The target is an S-protein homolog from the mimosoid clade.

Target sequence: MSANSIKAILLITLSLLLAASDYGNATKVRVKNDLEEGQILTLSCSYYIADNTKTATVTGVLSGDQVKELSLDPNTTTTIDCSFKWGSSSYLFLLYSEYRDSPYCVPECTWSIKQDRPCRVDPNNSQIKYYCDSWIN

Starting minibinder: MSIEIRILKELKEALKEFLRDVMNNLNKMEEIAEKNGNEELVKAIENIKFKIKEQYYFLIFELSILQNALEEEEEEKKKQ

Folding the sequences together gives this model.
């Protein structure tokens, strides 16, 4: 096998790996404001890595039915922990966890934020099409 | 509703109450440690709170997957 043929195979292989890496580098977690009466949802989300170091904070203000998209690198981000606020209500919620979500948030998952509960709305999940948690006071 | 689904719902509520109680106590201990200037203890309590919270959310999610599967099975039996 000639050295030119080996170089061509390596270049093609590297190009394919780079293209695949671009497709697989980000997971998206979406937050949808499904509050009643068009209430404004304020969120503040903190990103953490394996040693529990905070690496970023993302904030947002969502009017009714708006969606906020939070991107993460699933190879480094272990959790995203959020506060959700509307009116006089304020709740903490573990929006993303590597343990809970990494097999299922591929390439994305969505949380619907309702007054009484947050709901997962991922119809393509083969094990669960939807799931509602409850707020912890 | 089947007894299995009722048990799962009750278990999820019990876990929620357990988390609430543990977090309230850890928050009180953290306040004391902060007032005493014990930075090592504050960090240890924060790490414990984080670990317990993550395990709670994981367990609730896994129980919810099981509950949804049982509810779907129950709905399919009603269509026969």
């Amino acid at each position: 096998m000639s050295a030119n043929s080996i170089k061509a195979i390596l270049l093609i292989t590297l190009s394919l790996l780079l293209a695949a890496s671009d497709y697989g580098n980000a997971t998206k977690v979406r937050v949808k404001n499904d509050l009643e009466e068009g209430q404004i949802l304020t969120l503040s989300c903190s990103y953490y890595i394996a040693d529990n170091t905070k690496t970023a904070t993302v904030t947002g203000v969502l009017s009714g039915d708006q969606v906020k998209e939070l991107s993460l690198d699933p190879n480094t981000t272990t959790t995203i922990d959020c506060s959700f606020k509307w009116g006089s209500s304020s709740y903490l919620f573990l929006l993303y966890s590597e343990y809970r979500d990494s097999p299922y948030c591929v390439p994305e998952c969505t949380w619907s934020i309702k007054q009484d509960r947050p709901c997962r709305v991922d119809p393509n999940n083969s094990q669960i099409k939807y799931y509602c948690d409850s707020w912890i006071n | 509703m089947s007894i299995e689904i009722r048990i799962l719902k009750e278990l999820k509520e019990a876990l929620k109450e357990f988390l609430r109680d543990v977090m309230n106590n850890l928050n009180k201990m953290e306040e004391i440690a902060e007032k005493n200037g014990n930075e090592e203890l504050v960090k240890a309590i924060e790490n414990i709170k984080f670990k317990i919270k993550e395990q709670y959310y994981f367990l609730i999610f896994e129980l919810s997957i099981l509950q949804n599967a049982l509810e779907e099975e129950e709905e399919e039996k009603k269509k026969q």

All structures here are computer models, and the binding effects are predicted from their interfaces rather than measured.

The first candidate carries Asn68Gln, in the binder's second helix, and is predicted to bind more weakly than the starting design. Asn68 hydrogen-bonds to the backbone of target Tyr130. Glutamine's extra methylene may misplace the amide, but the variant cannot be positioned reliably, so the cause is uncertain.

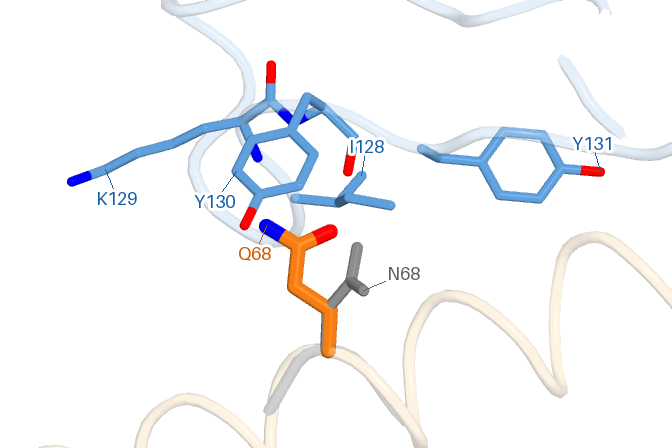
Asn68Gln near target Tyr130, with the old side chain gray, the new one orange and target residues blue. In every panel, a dashed line is a polar contact in that particular model; some don't hold up in repeat predictions, and the text doesn't count them.

Lys53Asn/Ser64Ala, also in helix 2, is predicted to boost binding and is carried forward. Position 53 trades a salt bridge with target Asp81 for packing and a backbone hydrogen bond at target Leu92, while Ala64 only grazes target Tyr131, which serine packed against. The binder shifts, moving its Phe50 onto target Asp81 and Leu92. The shorter asparagine may allow a better fit, though neither mutation is tested alone.

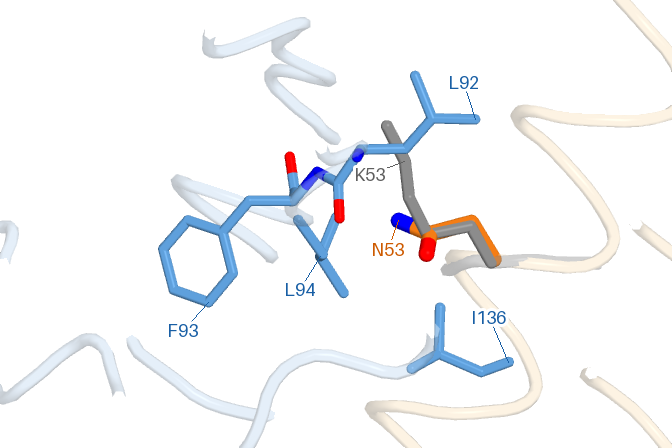
Lys53Asn beside target Leu92, Phe93 and Leu94.

Phe58Glu/Asn68Gln scores far below the best design so far. Binder Phe58 had rested on target Leu94 and Ser97, while Asn68 had no stable partner. Without a trustworthy model of the new complex, the loss cannot be assigned to either mutation.

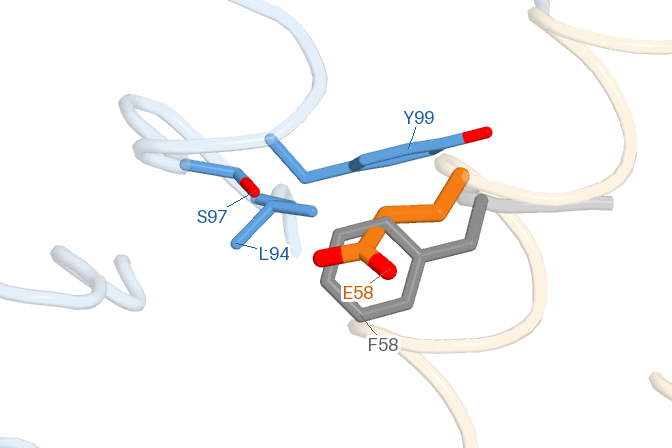
Phe58Glu with target Leu94, Ser97 and Tyr99.

The next candidate, Tyr57Phe/Phe61Tyr, is predicted to destabilize the complex. Both rings keep their target neighbors: Phe93, Leu94 and Asp133 for position 57, and Tyr99, Arg100 and Tyr131 for position 61. However, binder residues 57 and 53 lose their hydrogen bonds to the target backbone at Ser134 and Leu92, respectively, which may explain the decline.

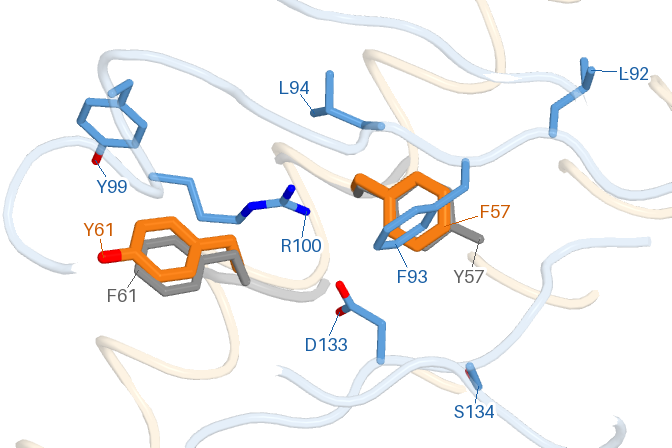
Tyr57Phe/Phe61Tyr among target Phe93, Tyr99, Arg100 and Ser134.

Lys16Asn/Tyr57Met is predicted to diminish binding sharply, and no dependable binding mode emerges. Lys16, in binder helix 1, had hydrogen-bonded to target Ser134, which asparagine may be too short to reach. Methionine supplies neither the ring nor the hydroxyl of binder Tyr57. Either change could be costly.

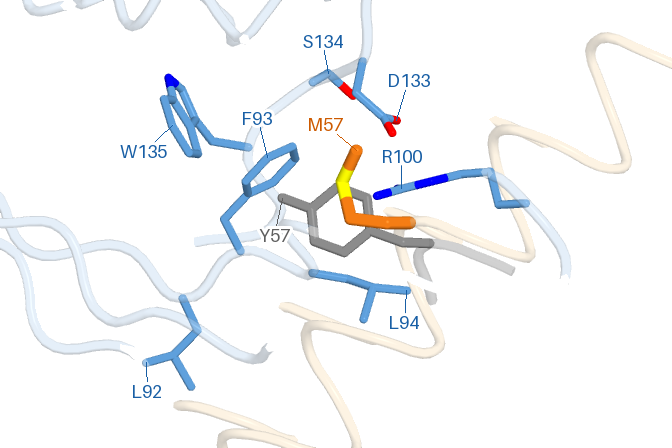
Tyr57Met near target Phe93, Leu94 and Ser134.

With Asp21Ala/Glu54Lys/Ile60Asn, the design is predicted to bind more tightly, and all three mutations are kept. Binder Glu54 had sat close to the like charge of target Asp81; lysine forms a salt bridge there and hydrogen-bonds to target Thr79. Asn60 hydrogen-bonds to target Asp133, which isoleucine merely brushed, while position 21 has no lasting contact before or after. Better pairing with the two target carboxylates is a plausible explanation, but the contributions cannot be separated.

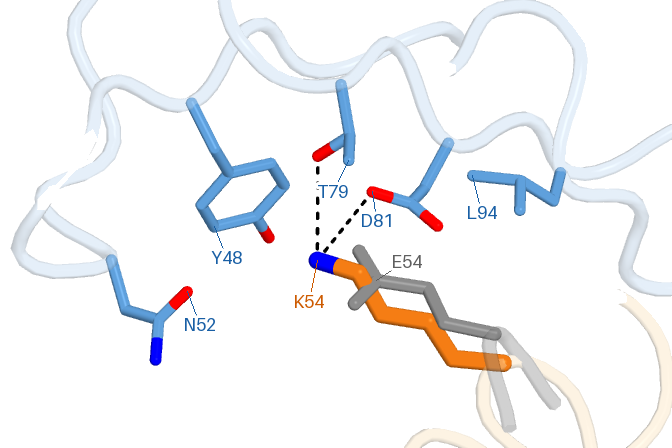
Glu54Lys with target Thr79 and Asp81.

Phe61Trp is predicted to be helpful and joins the design. The larger indole preserves packing on target Tyr99, Arg100 and Tyr131 and also reaches Tyr104. Binder Lys54 gains contact with target Leu94 as well. A patch of tyrosines and arginine offers flat surfaces, which a broad ring probably covers more fully.

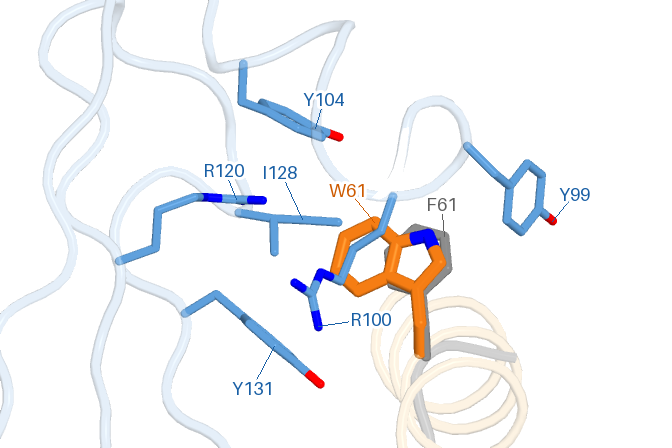
Phe61Trp among target Tyr99, Arg100, Tyr104 and Tyr131.

At the same position, Trp61Tyr scores below the best design so far. Tyrosine makes the contacts that phenylalanine made and misses target Tyr104, suggesting that a hydroxyl cannot substitute for the second ring. Tryptophan stays.

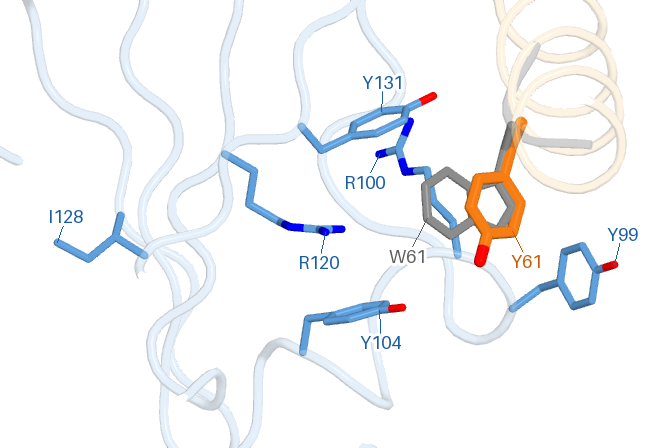
Trp61Tyr with target Tyr99, Tyr104 and Tyr131.

Phe50Arg/Ala64Leu is predicted to be very harmful. Binder Phe50 packs on target Tyr48 and Asp81, whereas arginine only skims them, forming no salt bridge despite the nearby acid. Leu64 does pack on target Tyr131, but binder Asn53 loses its hydrogen bond to the target backbone and Lys54 loses packing. Removing the ring, adding bulk at position 64, or both may unseat the helix.

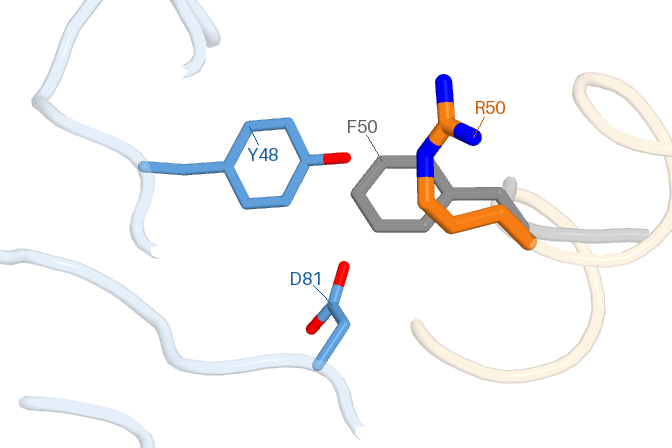
Phe50Arg beside target Tyr48 and Asp81.

The candidate Leu19Met/Phe50Glu/Phe58Tyr is predicted to bind much more weakly, and its placement is uncertain. Glu50 would put a negative charge near target Asp81, a possible source of repulsion. Yet the changes at position 19, formerly in light contact with target Ile136, and position 58, over target Leu94, could also contribute.

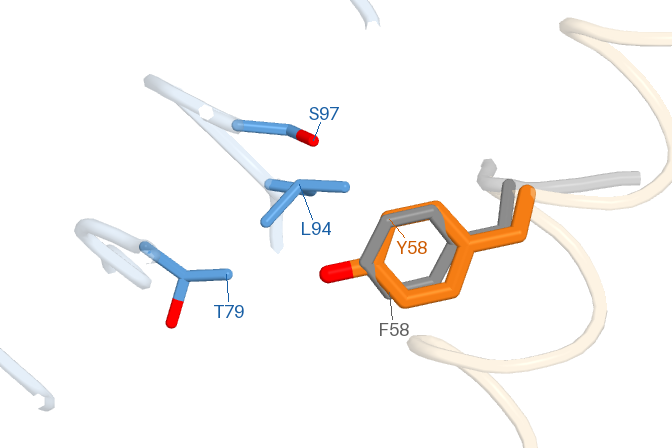
Phe58Tyr near target Leu94 and Ser97.

Leu19Ser/Glu62Leu is predicted to destabilize the complex severely. Leucine cannot reproduce the hydrogen bond from binder Glu62 to target Tyr99, and serine removes hydrophobic bulk from binder helix 1. Both explanations are tentative because the modelled complex is unreliable.

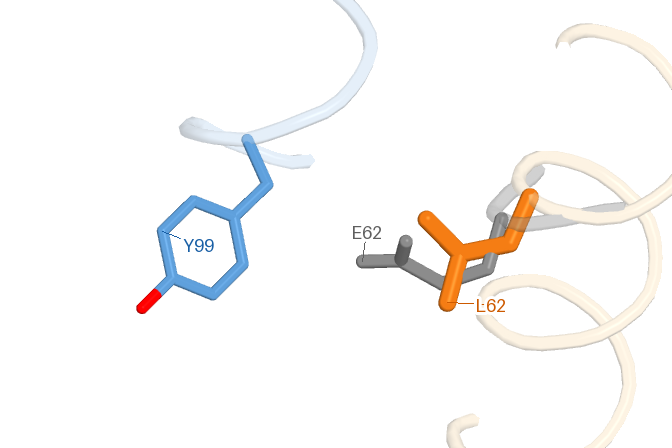
Glu62Leu beside target Tyr99.

Tyr57Phe alone scores far below the best design so far. The ring still packs on target Phe93, Leu94 and Asp133, but the hydrogen bond to the backbone of target Ser134 disappears. Since the two side chains differ by only a hydroxyl, this comparison isolates that group, which probably anchors the ring through hydrogen bonding.

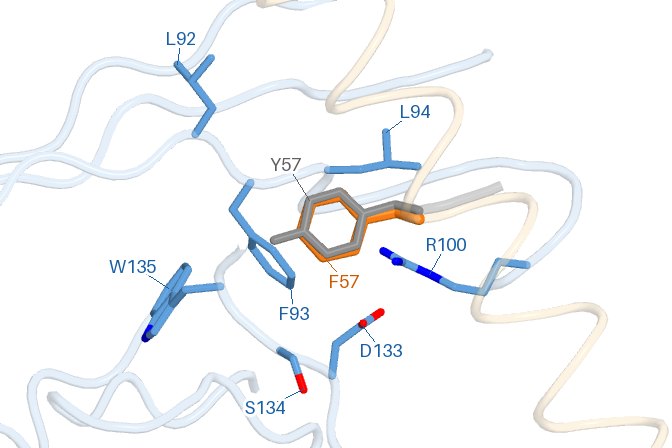
Tyr57Phe with target Phe93, Asp133 and Ser134.

Combining Phe50His/Tyr57Phe/Trp61Tyr is predicted to diminish binding greatly. All three positions remain aromatic, yet no credible arrangement on the target is found. The mutations at 57 and 61 are each unfavorable alone, so the result says little about histidine at 50.

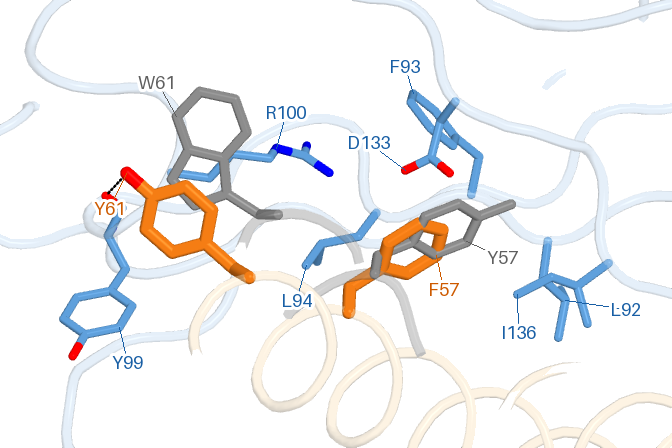
Tyr57Phe/Trp61Tyr among target Phe93, Leu94, Tyr99 and Arg100.

Phe50Arg/Trp61Ser is predicted to be strongly harmful. The new contacts cannot be established, but the binder gives up two packing rings, and serine is presumably too small to cover the target patch around Tyr99, Tyr104 and Tyr131.

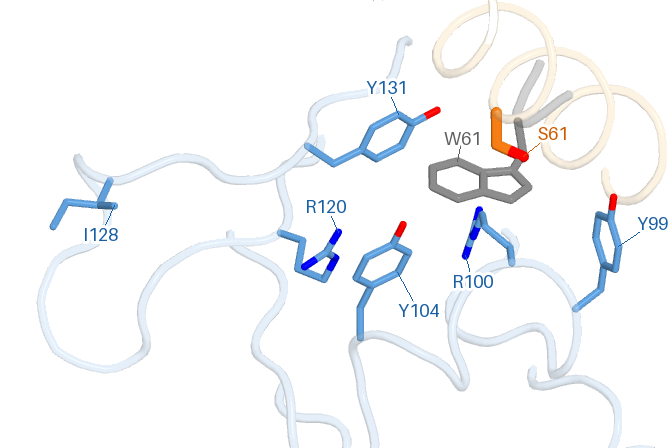
Trp61Ser near target Tyr99, Tyr104 and Tyr131.

Phe58Glu by itself is predicted to stabilize the complex and is adopted. Glutamate retains packing on target Leu94 and Ser97, adds Tyr99, and hydrogen-bonds to Ser97, so its carboxylate appears to suit this partly polar site. Elsewhere, binder Phe50 gains target Asn52 and Thr79, while binder Asn53 and Lys54 lose their hydrogen bonds to target Leu92 and Thr79. The earlier result for Phe58Glu/Asn68Gln may therefore reflect Gln68 or the different background, which still had a negative Glu54 one helical turn away.

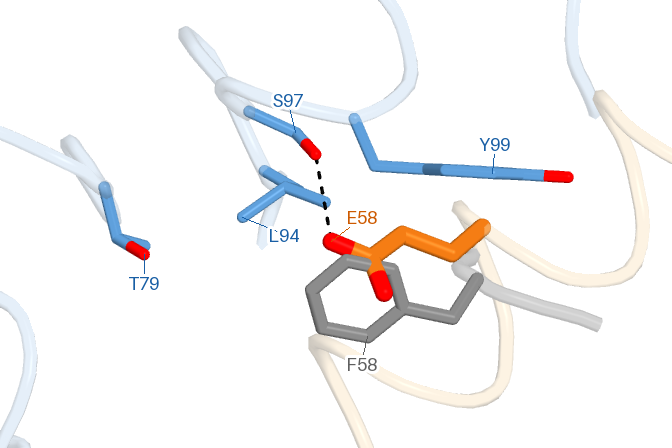
Phe58Glu among target Thr79, Leu94, Ser97 and Tyr99.

Phe50Met/Asn68Arg is predicted to be harmless, but offers no clear gain and is not kept. Methionine retains only target Tyr48 among the ring's partners, and position 68 exchanges packing on target Ile128 for a glancing contact with Gln127. Binder Tyr56 gains a hydrogen bond to target Ser134, but other contacts are lost, so the unchanged outcome is not fully explained.

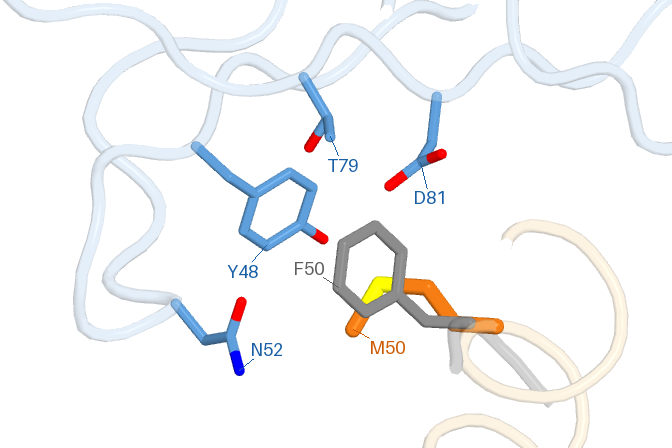
Phe50Met with target Tyr48, Asn52, Thr79 and Asp81.

The best design overall carries Asp21Ala/Lys53Asn/Glu54Lys/Phe58Glu/Ile60Asn/Phe61Trp/Ser64Ala. Its interface is modelled with confidence, and it is predicted to bind much more tightly than the starting design.

Final sequence: MSIEIRILKELKEALKEFLRAVMNNLNKMEEIAEKNGNEELVKAIENIKFKINKQYYELNWELAILQNALEEEEEEKKKQ

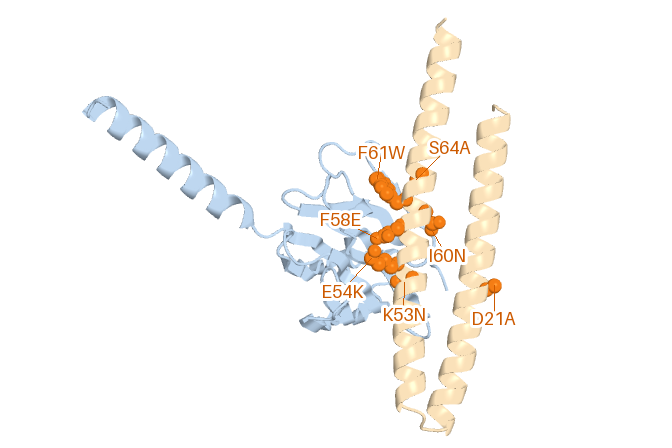
The final complex, with the target pale blue, the binder pale orange and side chains that differ from the start as orange spheres.

Against this target, the predictions favor an interface carried by binder helix 2, supported by Arg20 and Met23 of helix 1 near target Ile136. Single mutations give the clearest guidance. Position 57 needs tyrosine, which packs on target Phe93 and Leu94 and, in the final model, hydrogen-bonds to the target backbone at Leu92 and Ile136. Position 61 prefers tryptophan across the target's tyrosine-rich patch, and position 58 prefers glutamate beside target Ser97.

Combined mutations more tentatively support binder Asn53 and Lys54 near target Asp81, binder Asn60 facing target Asp133, and binder Glu62 beside target Tyr99, with phenylalanine or methionine at position 50. The predictions argue against removing the hydroxyl at 57, shrinking the ring at 61, placing glutamine at 68 and, less certainly, putting a charge at 50 or an acid at 54.